Biochemist: The target is a phage protein of the N4 Gp49/phage Sf6 gene 66 family: MQPKLSLEETTARVEANSNANRVSIPSIKARISNVVYRRPFNDTTLSLCVITMVNGFTFVGKSACADPANFDEEVGQRYAYEDAFKQIWSHEAYLIRETLSNQS

The starting nanobody, numbered sequentially, is: DVQLVESGGGLVQAGGSLRLSCAASGFTFSRYFMYWGRQAPGKGREWVSGIFAFSSDTAYASSVKGRFTISRDNAKNTLYLQMNNLKPEDTALYYCVKENVPLGGTTGTVIGEDYWGQGTQVTVSS

Structural biologist: However plausible, the structures and binding effects here are computed, not measured.

Biochemist: Does changing the binder's glutamate 99 to arginine impair binding?

Structural biologist: Yes, predicted binding is severely impaired, and no reliable pose emerges. In CDR3, Glu99 forms a salt bridge with the target's Lys29 and a hydrogen bond with its Tyr81. Arginine probably crowds this spot and repels the lysine.

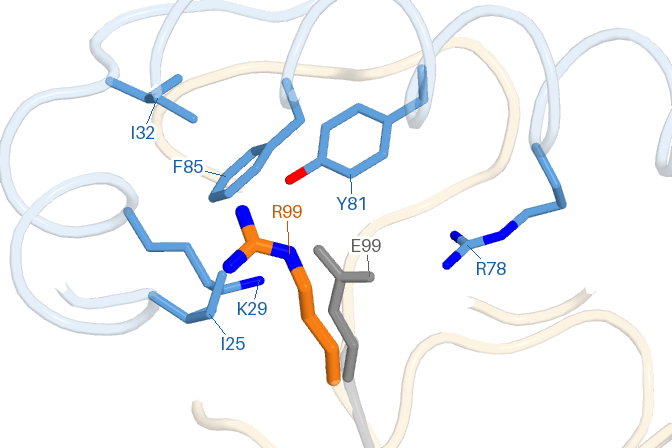
Glutamate 99 to arginine, overlaid on the earlier pose near Lys29 and Tyr81, with the old side chain gray, the new orange and target residues blue. Throughout, dashed lines are the polar contacts of just the one model drawn; only those that persist from model to model count as bonds in the text.

Biochemist: Do phenylalanine 54 to asparagine and glycine 105 to threonine together reduce binding?

Structural biologist: Yes, predicted binding falls sharply, leaving no dependable pose. Phe54 in CDR2 lies against the target's Arg78, Tyr79 and Glu82, while Gly105 in CDR3 bonds backbone to backbone with its Tyr37. Losing the ring or stiffening the loop could be responsible.

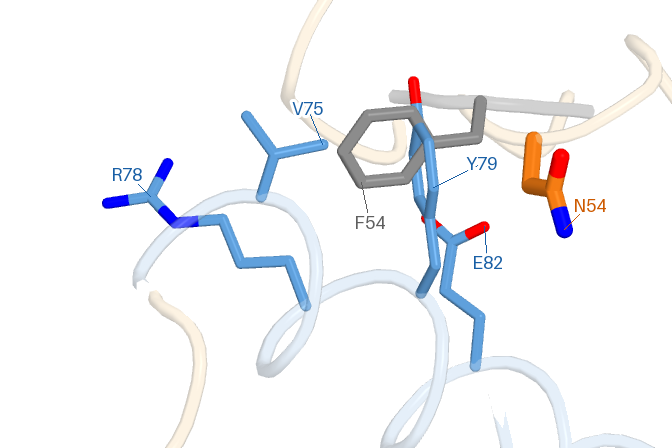
Phenylalanine 54 to asparagine, near target Arg78, Tyr79 and Glu82.

Biochemist: Which way does binding move with glycine 104 to serine?

Structural biologist: Neither way, in the prediction. Serine keeps a hydrogen bond from this CDR3 position to the target's Gln77. The loop gains a backbone bond to target Asn34 but loses those to Val35 and Tyr37. The starting design remains the baseline.

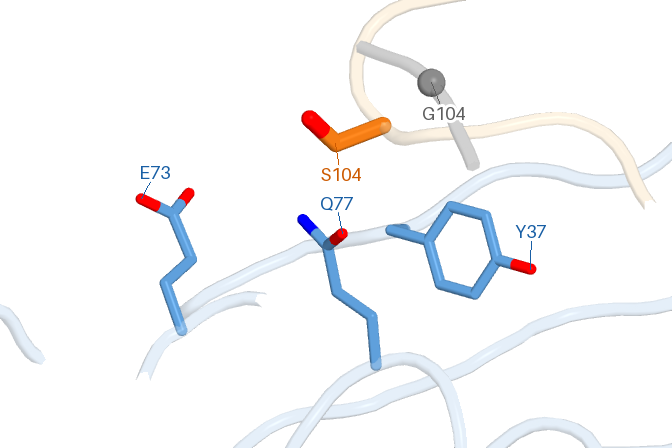
Glycine 104 to serine, near target Tyr37 and Gln77.

Biochemist: Do aspartate 57 to phenylalanine and threonine 106 to glutamate impair binding?

Structural biologist: No, predicted binding improves, and the pair enters the baseline. CDR2 position 57 trades a salt bridge with target Lys86 for packing on Trp89, and the binder's Ser55 also loses its bond to Lys86. In CDR3, Glu106 rests against target Arg38, which threonine only grazed. Aromatic packing and complementary charge are both plausible contributors, but cannot be separated here.

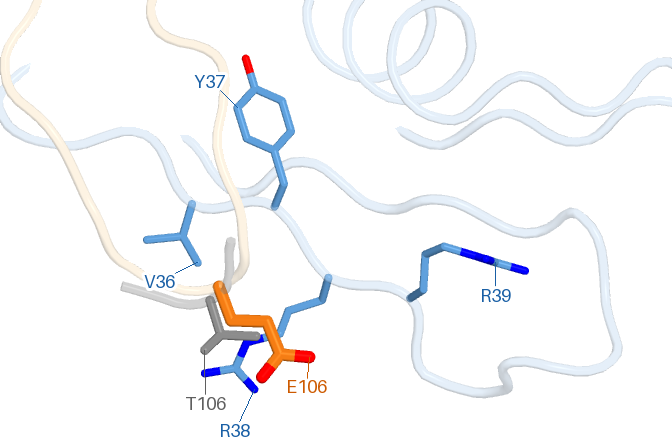
Threonine 106 to glutamate, near target Tyr37 and Arg38.

Biochemist: Do phenylalanine 52 to tyrosine and serine 55 to glutamate reduce binding?

Structural biologist: Yes, the expected loss is large, with no trustworthy pose. In CDR2, Phe52 sits against the target's Glu82, Phe85 and Lys86, and Ser55's backbone bonds to Glu82. The new acid may repel Glu82, though the added hydroxyl could also hurt.

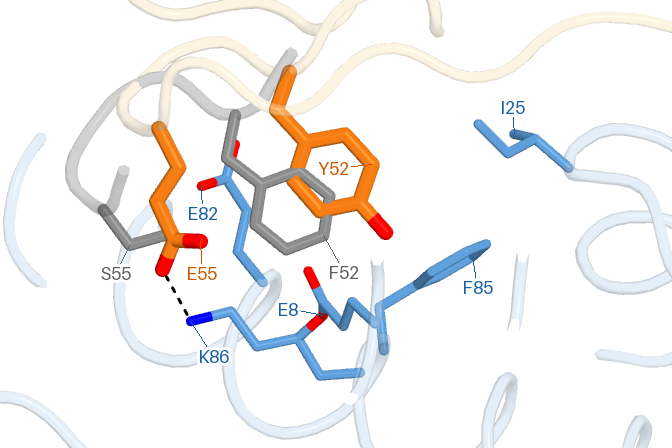
Phenylalanine 52 to tyrosine and serine 55 to glutamate, near target Glu82, Phe85 and Lys86.

Biochemist: What direction does binding take with leucine 103 to aspartate?

Structural biologist: Steeply downward in the model, which finds no convincing pose. Leu103 in CDR3 covers the target's Glu74, Gln77 and Arg78. Aspartate presumably gives up that nonpolar packing while bringing negative charge near Glu74.

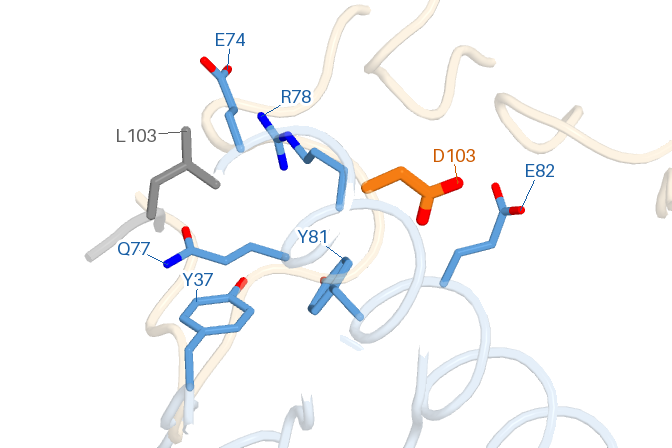
Leucine 103 to aspartate, overlaid on the earlier pose near target Glu74, Gln77 and Arg78.

Biochemist: Does phenylalanine 52 to histidine impair binding?

Structural biologist: Yes, predicted binding is greatly impaired and the pose becomes uncertain. A smaller, more polar ring is probably a poor substitute against target Phe85 and the hydrocarbon stretches of Glu82 and Lys86.

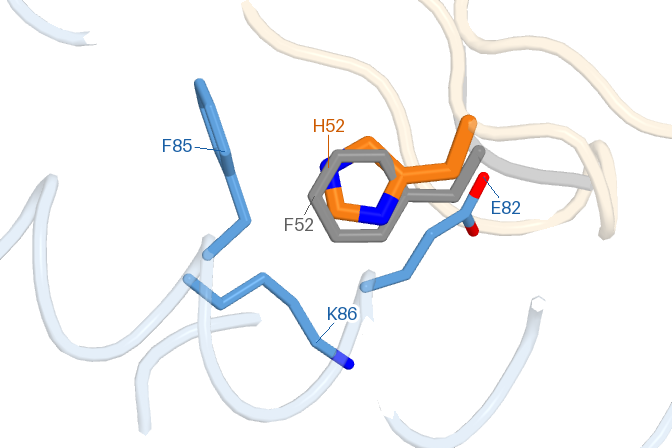
Phenylalanine 52 to histidine, near target Glu82, Phe85 and Lys86.

Biochemist: Does phenylalanine 33 to methionine reduce binding?

Structural biologist: No, it increases predicted binding and joins the baseline. This CDR1 position keeps its packing on the target's Ile25, Tyr81 and Phe85, with less contact to Glu82. Flexible methionine may fit this hydrophobic patch more comfortably than a rigid ring.

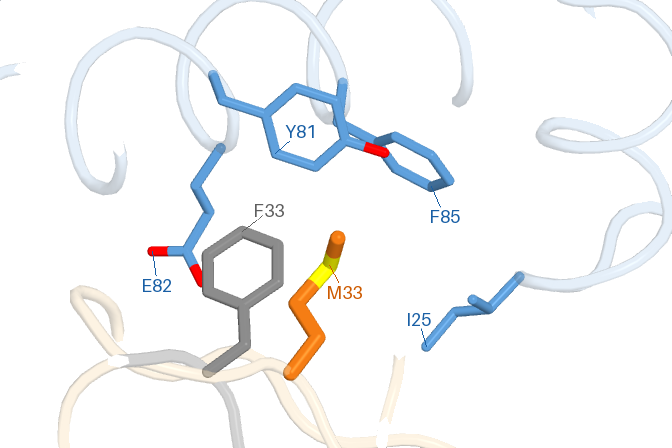
Phenylalanine 33 to methionine, near target Ile25, Tyr81 and Phe85.

Biochemist: For glutamate 99 to valine, which way does binding go?

Structural biologist: Upward, by prediction, so valine is carried forward. The salt bridge to target Lys29 and the bond to Tyr81 disappear, and valine packs on Ile25 and Lys29. The binder's Pro102 gains contact with target Val35, while its Leu103 leaves Gln77. Given arginine's result, compact nonpolar packing seems to suit this site better than either charge.

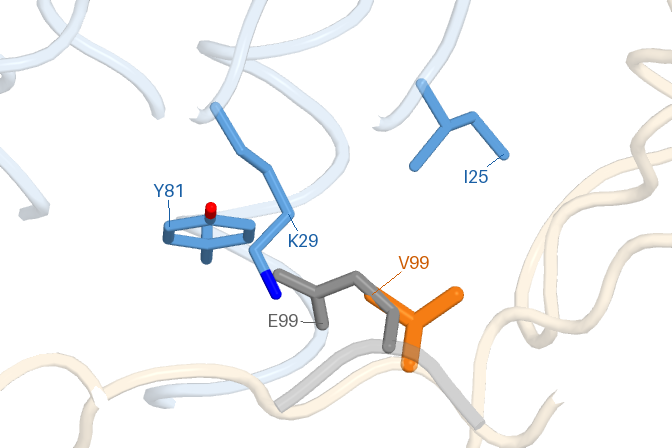
Glutamate 99 to valine, near target Ile25, Lys29 and Tyr81.

Biochemist: Does glutamate 106 to aspartate impair binding?

Structural biologist: No, predicted binding is left intact, and the baseline stays. Glu106 has no persistent target contact in this baseline, and aspartate only brushes the target's Val36, Tyr37 and Arg38, so the acid's length apparently matters little.

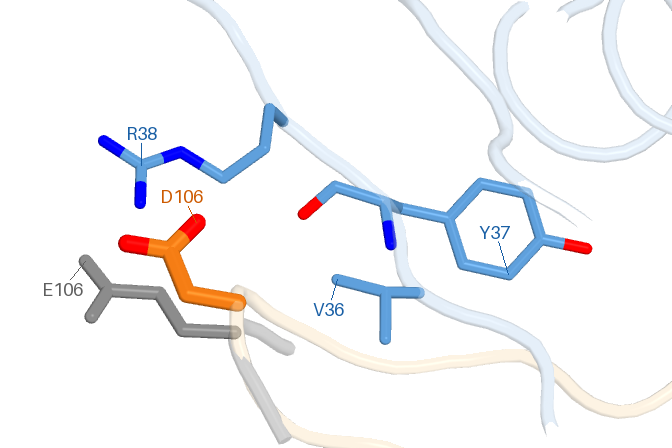
Glutamate 106 to aspartate, near target Val36, Tyr37 and Arg38.

Biochemist: Does phenylalanine 52 to tyrosine, on its own, reduce binding?

Structural biologist: Yes, it reduces predicted binding. Tyrosine keeps the packing on target Glu82, Phe85 and Lys86 and adds a hydrogen bond to the Lys86 backbone, so the contacts don't explain the loss. Stripping water from the hydroxyl may cost more than the bond returns.

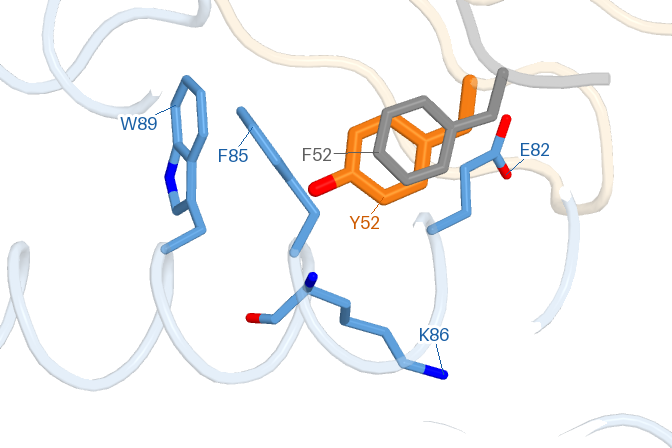
Phenylalanine 52 to tyrosine, near target Glu82, Phe85 and Lys86.

Biochemist: Which way does glycine 105 to glutamate shift binding?

Structural biologist: No real shift is predicted, and glycine stays. By now Gly105 has no lasting target contact, and glutamate merely skims the target's Arg38, suggesting an exposed position.

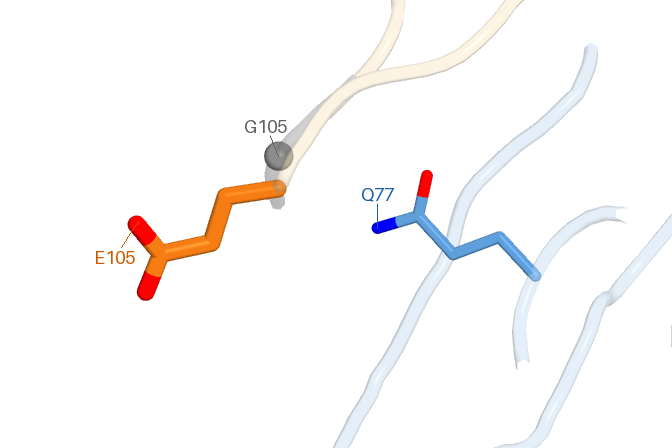
Glycine 105 to glutamate, with target Gln77.

Biochemist: Does methionine 33 to tryptophan impair binding?

Structural biologist: Yes, modelled binding is impaired. Tryptophan touches the same target patch and hydrogen-bonds to its Glu82, as the binder's Ser55 now does too. Those gains don't account for a decline, but since methionine also beats phenylalanine, bulky rings probably fit poorly.

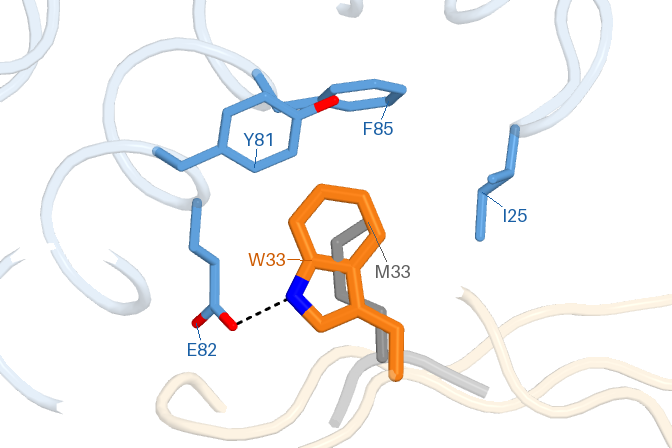
Methionine 33 to tryptophan, near target Ile25, Tyr81, Glu82 and Phe85.

Biochemist: Do phenylalanine 57 to leucine and aspartate 114 to serine reduce binding?

Structural biologist: Yes, computed binding drops. Leucine still reaches target Lys86 but loses Trp89. CDR3 position 114 exchanges its salt bridge with target Lys29 for a hydrogen bond to Glu8. The binder's Trp116 picks up target Leu7, while its Met33 slips off Ile25. Either replacement could be responsible.

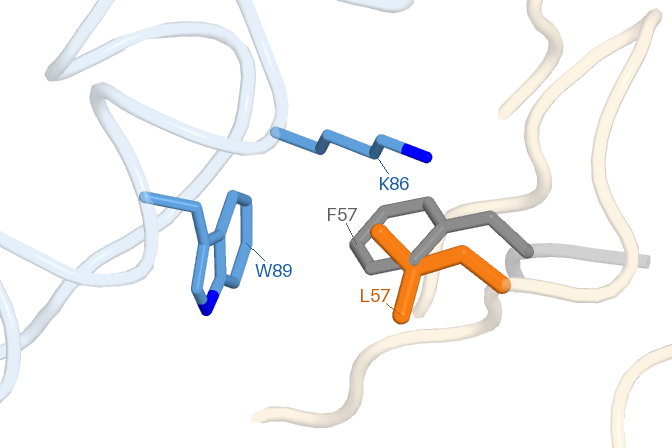
Phenylalanine 57 to leucine, near target Lys86 and Trp89.

Biochemist: What is the direction for glycine 104 to lysine?

Structural biologist: Predicted binding stays level, so the baseline stands. The hydrogen bond to target Gln77 comes from the backbone and survives. With serine also tolerated, the side chain seems to matter little.

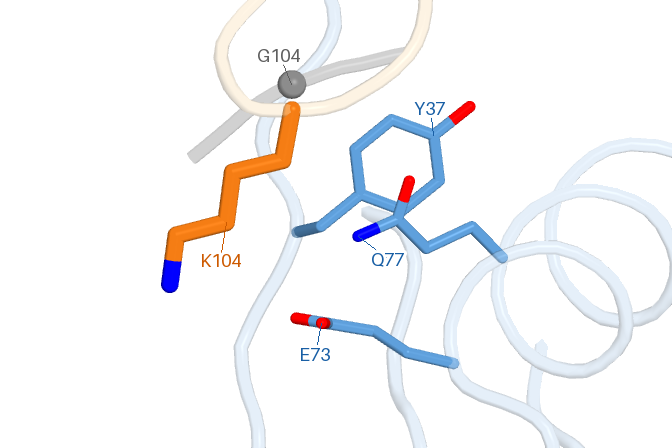
Glycine 104 to lysine, near target Glu73 and Gln77.

Biochemist: Does methionine 34 to phenylalanine impair binding?

Structural biologist: No, binding is expected to hold, without a gain worth keeping. Both residues make only glancing contact with target Ile25, and this CDR1 side chain probably points into the nanobody's core. Neighbouring Met33 loses its packing on target Tyr81 at no evident cost.

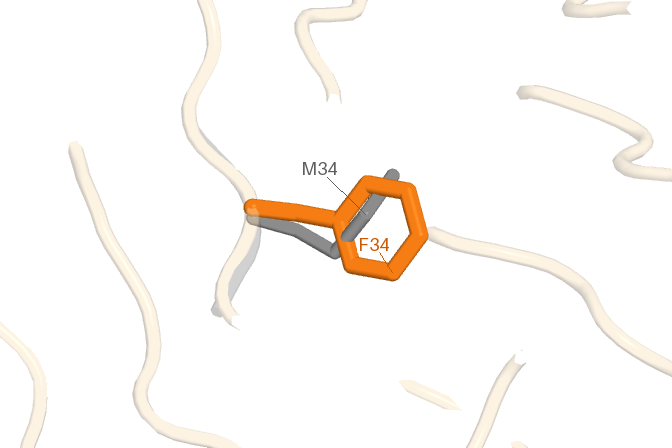
Methionine 34 to phenylalanine, with no target residue close enough to draw.

Biochemist: Do phenylalanine 52 to proline and isoleucine 111 to leucine reduce binding?

Structural biologist: Yes, they reduce predicted binding. Proline loses target Phe85 and Lys86 and scarcely reaches Glu82, though the binder's Ser55 gains a backbone bond there. CDR3 position 111 goes from no stable contact to grazing target Lys29 and Ile32. The missing ring is the likelier cause, but this round doesn't isolate it.

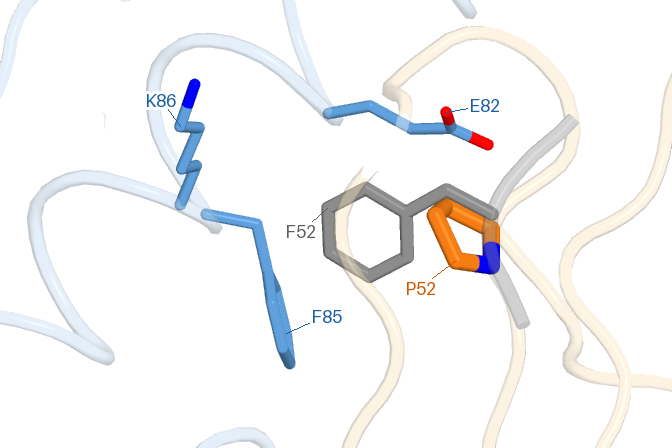
Phenylalanine 52 to proline, near target Glu82, Phe85 and Lys86.

Biochemist: Which design comes out best overall?

Structural biologist: The baseline carrying Met33, Phe57, Val99 and Glu106, which is predicted to bind far better than the start, with a confidently modelled interface: DVQLVESGGGLVQAGGSLRLSCAASGFTFSRYMMYWGRQAPGKGREWVSGIFAFSSFTAYASSVKGRFTISRDNAKNTLYLQMNNLKPEDTALYYCVKVNVPLGGETGTVIGEDYWGQGTQVTVSS

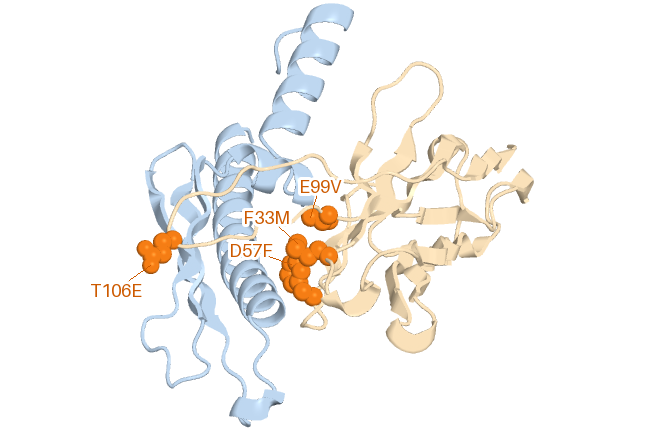
The final complex, with the target pale blue, the binder pale orange and changed side chains as orange spheres.

Biochemist: What does this target want from a binder?

Structural biologist: The predictions favor well-fitted nonpolar side chains against its helices: flexible Met33 on the target's Ile25, Tyr81 and Phe85, compact Val99 on Ile25 and Lys29, Phe52 on Phe85 and Lys86, and Leu103 on Glu74 and Arg78. They also support Phe54 along target Arg78 and Tyr79, Phe57 on Trp89 and Asp114 paired with Lys29, though these change only alongside other replacements. The binder's Arg31, never varied, forms salt bridges with target Asp72 and Glu74.

Binder positions 104 to 106 look tolerant. The predictions disfavor arginine at 99, aspartate at 103, bulky rings at 33 and polar rings at 52, and an extra hydrogen bond does not appear to make up for a poorer fit.